The target is a DUF2783 domain-containing protein from Pseudomonadota.

Target sequence: MTDLRRTRNLDDPDIAYEALIAAHDGLSAEESAAFNARLILTLVNHIGDIDVLRQAIAVAALRGDAP

Starting antibody Fv, numbered sequentially along each chain: VH: QVQLVQSGAEVKKPGSSVKVSCKASGGSANILAISWVRQAPGQGLEWMGWILAPFDSSNYAQKFQGRVIITADESSNTAYMELNSLKSEDTAVYYCAKPPPPEGGNIFQQPRFALGIWGQGTMVTVSS VL: DIVLTQTPLSLPVSLGDQASISCRSSQSVVHSNGNTYLHWYLQKPGQSPKLLIYKVSNRASGVPDRFSGSGSGTDFTLKISRVEAEDLGVYFCSQYIGRFRYTFGAGTKLELK

Structure prediction before any mutation:
């Protein structure tokens, strides 16, 4: 079983974050949601591991008001 | 509505450390990006640094490099700011803050470093 | 670091006055992507700061239309068309140009004459 990497794995994460912000520039909310869906599926296919995907889903599903 | 709730006031001696917590709750409140800003009594605002939690990436203003550690625990939806080697000039209110909720969009459509949601502040007093 | 200079530091007004607050940067705050991340905040006594204007001219949610922002390059202005009692406090501009160069102006206190 391959574990999701939860520690820093990019040399410069801020470049990645700025690239994502720039990619959304000028998009409506609906266009941005569609963009993110396509991006997620593209990345999931590159990762190629359902166990990693399930772990990532669990991380993404956490709520802000958890005890 | 998204809220940021900080730990209580602290009184510290010079040379010691303080760790302030910032818990996000309500709405889509997962901590993704949290900034820390301080304000000395009667003074202006000073950005200290931020964390981008999914990348485990903390970045600090040059003034605080080597003294500040910003971390996050995504499972408890809590960010932390630790300031070491405290001096009397570190006496201030410390705020955590995050971008405003998306206007029908997502975090990538928010203006960079627009701090729309602020914690209540934590007074840290450093005195001998 | 980029220095944001606010003028005036103190702005005494009567209710109903128009008010204008300047924020000047020591160098251009236009990001390489063409956006200008110049924001304005209001801090009332005993409260946390509150976002008013983001990206030069966009009002944050719930901010009345008597607040407007303008400017470009190095010169930015916050205007209040008719000052109300709830508008009193300290106004800060802030900027982000990349690589974590994030700064605030020193503040402008809007207060009654």
């Amino acid at each position: 079983m391959t574990d999701l990497r939860r520690t820093r794995n990019l040399d410069d994460p801020d470049i990645a974050y700025e690239a994502l912000i720039a990619a959304h520039d000028g998009l409506s909310a609906e266009e941005s949601a569609a963009f993110n869906a396509r991006l997620i599926l593209t990345l999931v296919n590159h990762i190629g591991d359902i166990d990693v995907l399930r772990q990532a889903i669990a991380v993404a599903a956490l709520r802000g008001d958890a005890p | 509505q998204v809220q940021l709730v900080q730990s209580g006031a602290e009184v510290k001696k010079p040379g010691s450390s303080v760790k302030v917590s910032c818990k996000a709750s309500g709405g889509s409140a997962n901590i993704l990006a949290i900034s820390w800003v301080r304000q000395a009594p009667g003074q202006g605002l000073e950005w200290m640094g931020w964390i981008l939690a999914p990348f485990d990436s903390s970045n600090y203003a040059q003034k605080f490099q080597g003294r500040v550690i910003i971390t996050a625990d995504e499972s408890s939806n809590t960010a932390y700011m630790e300031l070491n080697s405290l001096k009397s000039e570190d006496t201030a209110v410390y705020y955590c803050a995050k971008p405003p909720p998306p206007e029908g969009g997502n975090i990538f459509q928010q203006p960079r470093f627009a701090l729309g949601i602020w914690g209540q502040g934590t007074m840290v007093t450093v005195s001998s | 670091d980029i220095v944001l200079t606010q003028t005036p530091l103190s702005l005494p007004v009567s209710l109903g006055d128009q008010a204008s607050i300047s924020c000047r940067s020591s160098q251009s705050v236009v990001h390489s992507n063409g956006n200008t991340y110049l924001h304005w905040y209001l801090q009332k006594p005993g409260q946390s700061p509150k976002l008013l204007i983001y990206k030069v001219s966009n009002r944050a949610s719930g901010v009345p239309d008597r607040f407007s922002g303008s400017g470009s390059g190095t010169d930015f202005t916050l205007k209040i068309s008719r000052v109300e009692a709830e508008d009193l406090g300290v106004y800060f501009c802030s900027q982000y140009i990349g690589r974590f160069r994030y700064t605030f102006g020193a503040g402008t206190k809007l207060e009654l004459k």

All structures and binding effects described here come from computational prediction, not laboratory measurement.

## Design 1

Four heavy-chain substitutions come together: alanine 33 to phenylalanine, tryptophan 50 to histidine, proline 111 to asparagine and phenylalanine 113 to methionine. Of the old residues, only Trp50 has a steady contact, against target Tyr17.

The set is predicted to help binding and becomes the incumbent, the design to beat. His50 and Asn111 hydrogen bond to target Asp14 and Asp25, Met113 rests on Ile21, and Phe33 grazes Tyr17. Pairing donors with acidic side chains plausibly helps, though no substitution can take sole credit.

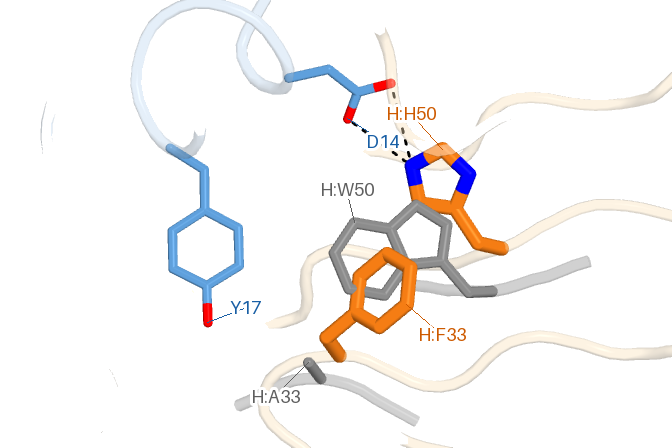
Heavy tryptophan 50 to histidine and alanine 33 to phenylalanine near target Asp14 and Tyr17, with old side chains gray, new ones orange and target residues blue. Each close-up shows one of several predicted models, with close polar atoms joined by dashes; a bond that most other predictions lack is treated as absent in the text.

## Design 2

Heavy asparagine 106 to leucine replaces a hydrogen bond partner of target Ser32.

In this binder, the substitution reduces predicted binding. Leucine lies against target Ala29 and Ser32 but cannot bond to the serine hydroxyl, suggesting that this spot prefers a polar partner.

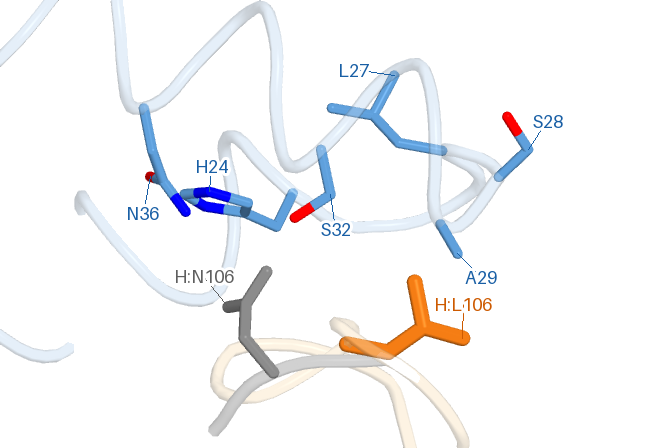
Heavy asparagine 106 to leucine beside target Ala29, Ser32 and Asn36.

## Design 3

Heavy leucine 52 to phenylalanine, isoleucine 107 to leucine and glutamine 110 to aspartate join light phenylalanine 100 to tyrosine. Leu52 touches target Pro13 and Tyr17, Ile107 touches Tyr17, and Gln110 skims Ile21. Phe100 spans Asp14, Tyr17, Glu18 and Ile21.

Predicted affinity stands below the incumbent's. No reliable bound structure emerges, so the cause is unclear, though an added aspartate may suit this acidic surface poorly.

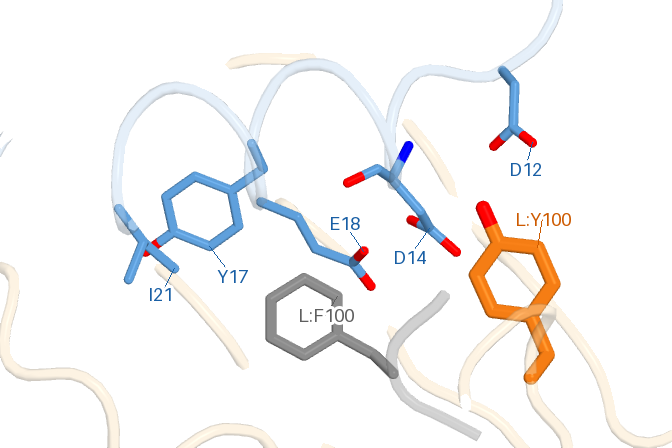
Light phenylalanine 100 to tyrosine, laid onto the earlier design's pose, near target Asp14, Tyr17, Glu18 and Ile21.

## Design 4

Heavy phenylalanine 108 to tyrosine accompanies light arginine 99 to tyrosine. Phe108 sits against target Tyr17, Leu20 and His24, while Arg99 forms a salt bridge with Asp12 and also contacts Asp14 and Glu18.

The variant underperforms the incumbent in predicted binding. Tyr108 trades target Tyr17 for Ile21, and Tyr99 has no lasting contact. Either the shifted ring or the loss of a positive charge among acids could be responsible.

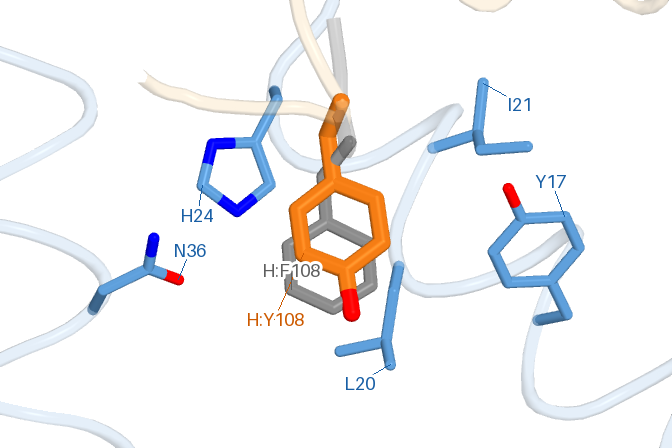
Heavy phenylalanine 108 to tyrosine among target Tyr17, Leu20, Ile21 and His24.

## Design 5

The heavy chain takes asparagine 59 to histidine, glycine 105 to phenylalanine, asparagine 106 to aspartate and isoleucine 107 to proline. Asn59 and Asn106 hydrogen bond to target Asp14 and Ser32, respectively. Gly105 brushes Ala29, and Ile107 meets Tyr17.

The mutant's predicted binding is greatly diminished, and its placement is uncertain. Removing a glycine and adding a proline could distort CDR-H3, the third heavy-chain binding loop.

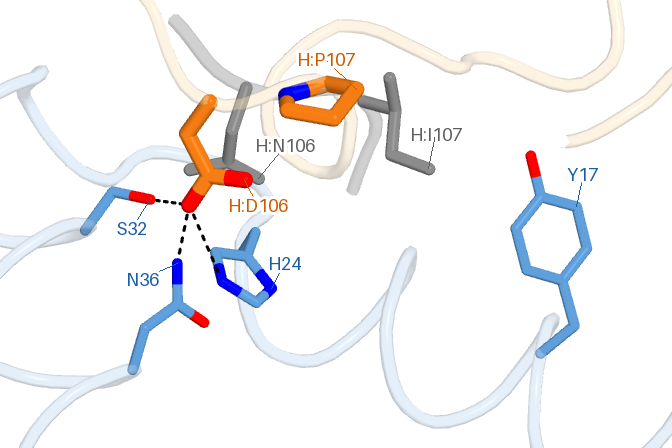
Heavy asparagine 106 to aspartate and isoleucine 107 to proline near target Tyr17 and Ser32.

## Design 6

Heavy serine 57 to isoleucine is paired with heavy asparagine 111 to lysine. Ser57 touches target Pro13, and Asn111 hydrogen bonds to Asp25.

With these substitutions, the binder is predicted to rank far below the incumbent. Lysine might seem a natural partner for aspartate, but there is no dependable complex to show what either new residue does.

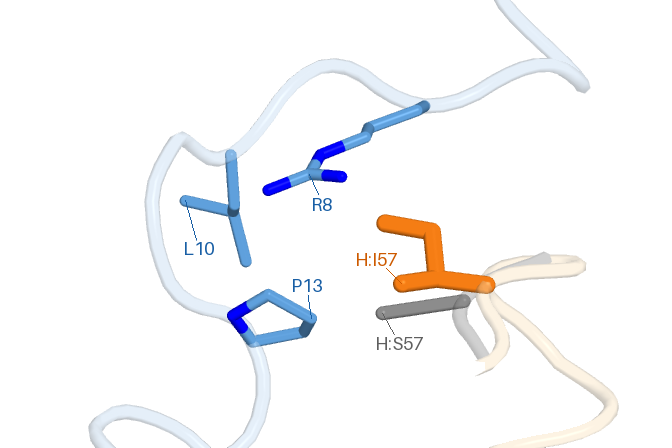
Heavy serine 57 to isoleucine near target Arg8, Leu10 and Pro13.

## Design 7

Heavy leucine 52 to phenylalanine, phenylalanine 55 to tyrosine and glycine 105 to aspartate come with light arginine 99 to glycine. Leu52 and Phe55 together cover target Leu10, Pro13 and Tyr17. Gly105 grazes Ala29, and Arg99 pairs with Asp12.

The combination is predicted to hurt binding, and its docking is unresolved. It makes the binder more negative, which may be unwelcome opposite the target's acidic residues.

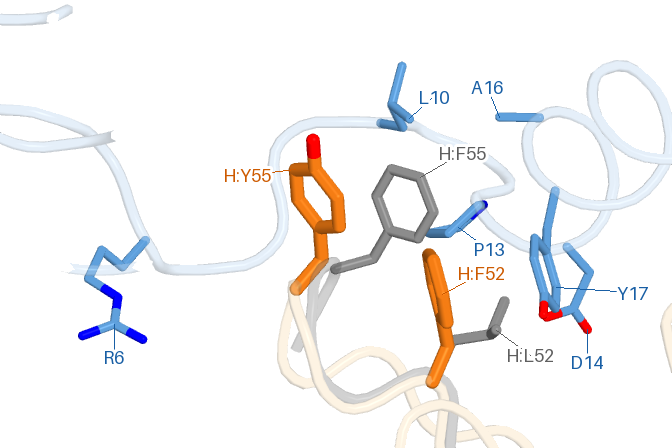
Heavy phenylalanine 55 to tyrosine and leucine 52 to phenylalanine, laid onto the earlier design's pose, near target Leu10, Pro13 and Tyr17.

## Design 8

Heavy phenylalanine 55 to proline and glycine 105 to valine alter a ring lying on target Leu10 and Pro13 and a residue just reaching Ala29.

The pair reduces predicted binding and yields no trustworthy pose. Proline gives up aromatic surface, and both substitutions restrict the backbone. Every Gly105 replacement so far has lost, though never in isolation.

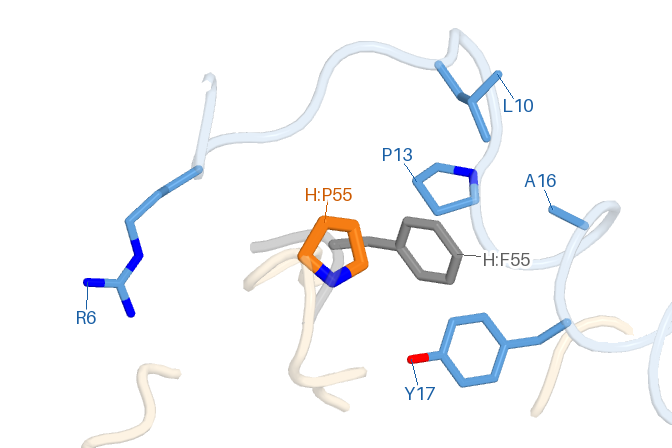
Heavy phenylalanine 55 to proline near target Leu10 and Pro13.

## Design 9

Heavy phenylalanine 108 to leucine joins light tyrosine 96 to threonine. Phe108 contacts target Tyr17, Leu20 and His24, and Tyr96 hydrogen bonds to Glu18.

Predicted affinity falls far below the incumbent's. The complex is too uncertain to read, but the smaller side chains may fall short of their partners.

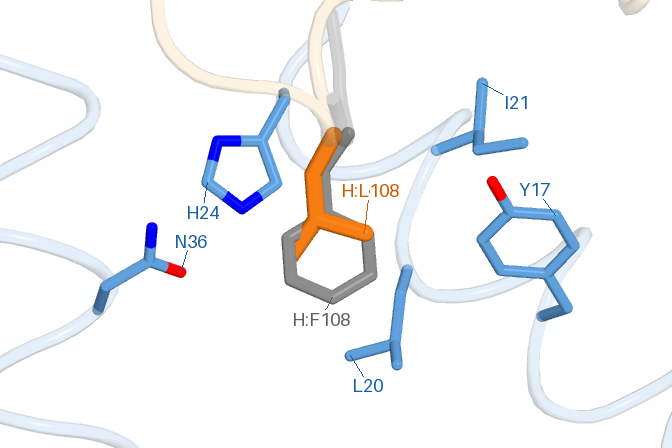
Heavy phenylalanine 108 to leucine near target Tyr17, Leu20 and His24.

## Design 10

The substitutions are heavy isoleucine 107 to phenylalanine and glutamine 109 to arginine. Ile107 leans on target Tyr17, while Gln109 hydrogen bonds to the Leu27 backbone and touches Ser32.

This variant outperforms the incumbent in predicted binding and replaces it. Phe107 stays on target Tyr17. Arg109 keeps the backbone bond and stretches across Ser28, Ala29 and Ser32, while heavy Asn106 gains a bond to target Asn36. Aromatic packing and arginine's longer reach may both contribute.

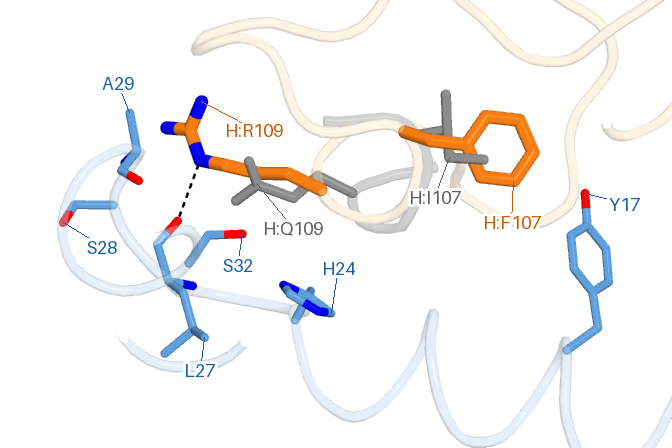
Heavy glutamine 109 to arginine and isoleucine 107 to phenylalanine with target Tyr17, Leu27, Ser28, Ala29 and Ser32.

## Design 11

Heavy leucine 52 to methionine, aspartate 56 to threonine and proline 99 to leucine accompany light tyrosine 96 to arginine. Leu52 contacts target Pro13, Asp14 and Tyr17, Asp56 touches Thr7, Pro99 skims Tyr17, and Tyr96 bonds to Glu18.

Predicted binding is sharply diminished. Arg96 forms a salt bridge with target Glu18 and Thr56 bonds to the Arg6 backbone, but Met52 leaves Pro13. Heavy Phe33 also loses target Tyr17, and heavy Asn106 its bonds to Ser32 and Asn36. These losses may outweigh the gains.

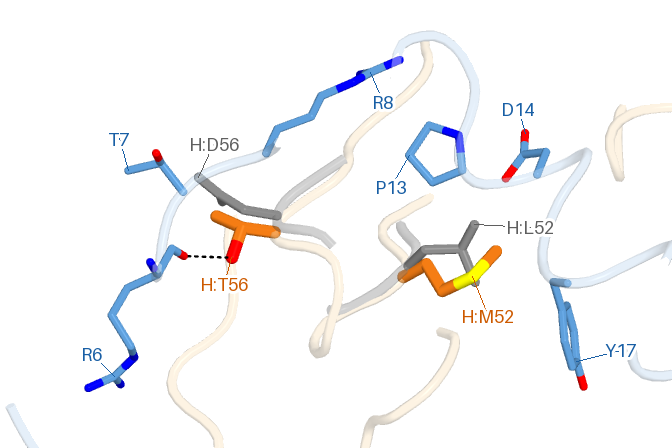
Heavy leucine 52 to methionine and aspartate 56 to threonine near target Arg6, Thr7, Pro13 and Tyr17.

## Design 12

Light arginine 99 to lysine changes a residue that now only brushes target Asp12 and Glu18.

With lysine, the binder is predicted to rank below the incumbent. Lys99 makes a salt bridge with target Asp12, while heavy Ser57 loses a hydrogen bond to target Arg8. The contacts offer no clear explanation, but positive charge alone seems insufficient here.

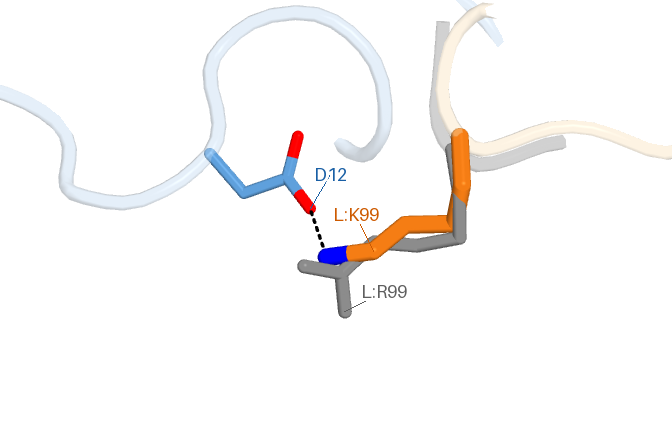
Light arginine 99 to lysine beside target Asp12.

## Design 13

Heavy histidine 50 to threonine comes with heavy asparagine 111 to phenylalanine. His50 hydrogen bonds to target Asp14, while Asn111 now bonds to Tyr17 and touches Ile21.

The pair is predicted to hurt binding badly. Thr50 makes no steady contact, and Phe111 keeps only target Ile21. The lost hydrogen bonds are a likely cause, along with heavy Leu52 slipping off target Pro13 and Asp14.

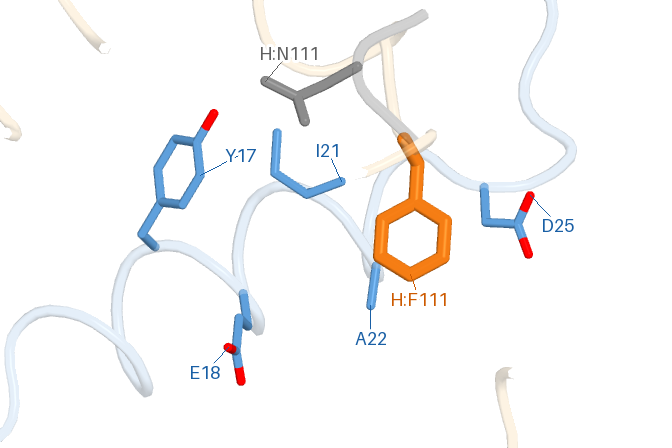
Heavy asparagine 111 to phenylalanine near target Tyr17, Ile21 and Asp25.

## Design 14

Heavy serine 57 to tyrosine replaces a small residue that hydrogen bonds to target Arg8 and lies against it and Pro13.

This substitution boosts predicted binding, giving a new incumbent. Tyr57 packs along target Arg8, Pro13 and Asp14, and its hydrogen bond goes to Asp14. A broad ring with a polar tip seems to fit this mixed surface.

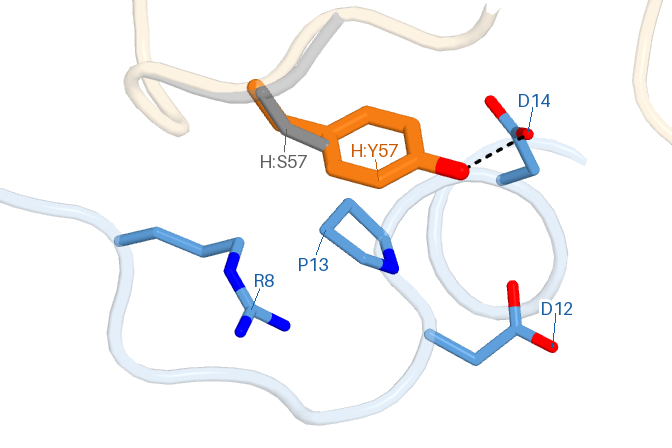
Heavy serine 57 to tyrosine with target Arg8, Pro13 and Asp14.

## Design 15

Heavy phenylalanine 33 to methionine joins heavy phenylalanine 108 to tyrosine. Both original rings contact target Tyr17, and Phe108 also meets Leu20 and His24.

Predicted affinity stands far below the incumbent's. Met33 scarcely reaches target Tyr17, and Tyr108 leaves Tyr17 and Leu20, touching Ile21 and His24. Looser packing around Tyr17 probably costs the design.

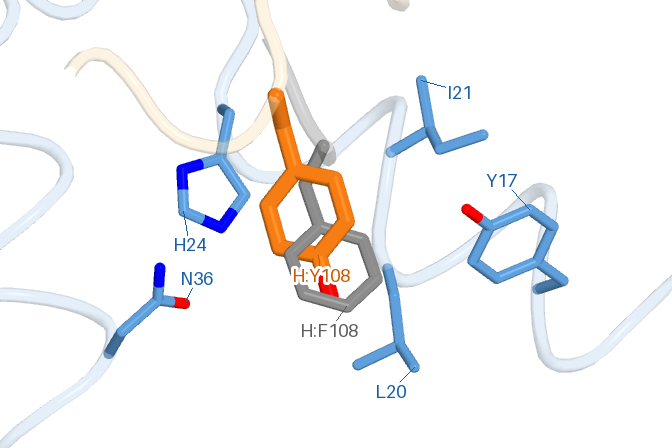
Heavy phenylalanine 108 to tyrosine near target Tyr17, Leu20, Ile21 and His24.

## Design 16

Heavy arginine 109 to lysine is combined with light phenylalanine 100 to leucine. Arg109 bonds to the target Leu27 backbone and covers Ser28, Ala29 and Ser32. Phe100 touches Asp14, Tyr17, Glu18 and Ile21.

The variant's predicted binding roughly parallels that of the incumbent, which stays. Lys109 keeps the packing without the backbone bond, and Leu100 has no lasting contact. The lost interactions may matter less than they appear to.

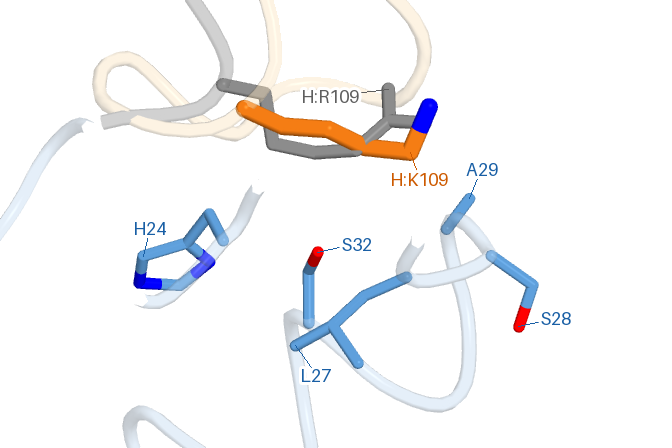
Heavy arginine 109 to lysine beside target Leu27, Ser28, Ala29 and Ser32.

## What the target wants

The best overall is design 14, which also carries the substitutions of designs 1 and 10. It is predicted to bind far better than the starting antibody, with a confidently modelled interface.

Final sequence: VH: QVQLVQSGAEVKKPGSSVKVSCKASGGSANILFISWVRQAPGQGLEWMGHILAPFDYSNYAQKFQGRVIITADESSNTAYMELNSLKSEDTAVYYCAKPPPPEGGNFFRQNRMALGIWGQGTMVTVSS VL: DIVLTQTPLSLPVSLGDQASISCRSSQSVVHSNGNTYLHWYLQKPGQSPKLLIYKVSNRASGVPDRFSGSGSGTDFTLKISRVEAEDLGVYFCSQYIGRFRYTFGAGTKLELK

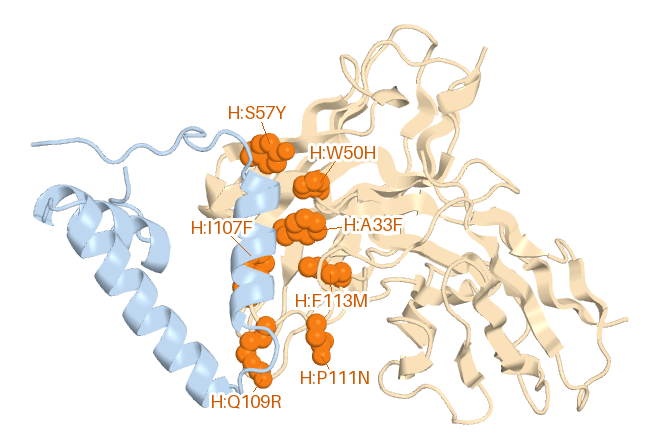
The final complex, with the target pale blue, the binder pale orange and side chains that differ from the start as orange spheres.

The predictions favor nonpolar packing around the target's helical Tyr17, Leu20 and Ile21, supplied by heavy Phe33, Leu52, Phe107, Phe108 and Met113. Heavy Phe55 extends that cover to target Leu10 and Pro13.

The target's acids suit hydrogen bond donors: heavy His50, Tyr57 and Asn59 for Asp14, light His31 and Tyr96 for Glu18, and light Arg99 for Asp12. Near target Ser32, the predictions favor asparagine at heavy 106 and a long, basic side chain at heavy 109.

Single substitutions give the firmest guidance: choose tyrosine over serine at heavy 57, and avoid leucine at heavy 106 and lysine at light 99. Combined substitutions also caution against replacing heavy Leu52, Gly105 or Phe108, or trading established packing and hydrogen bonds for a new salt bridge.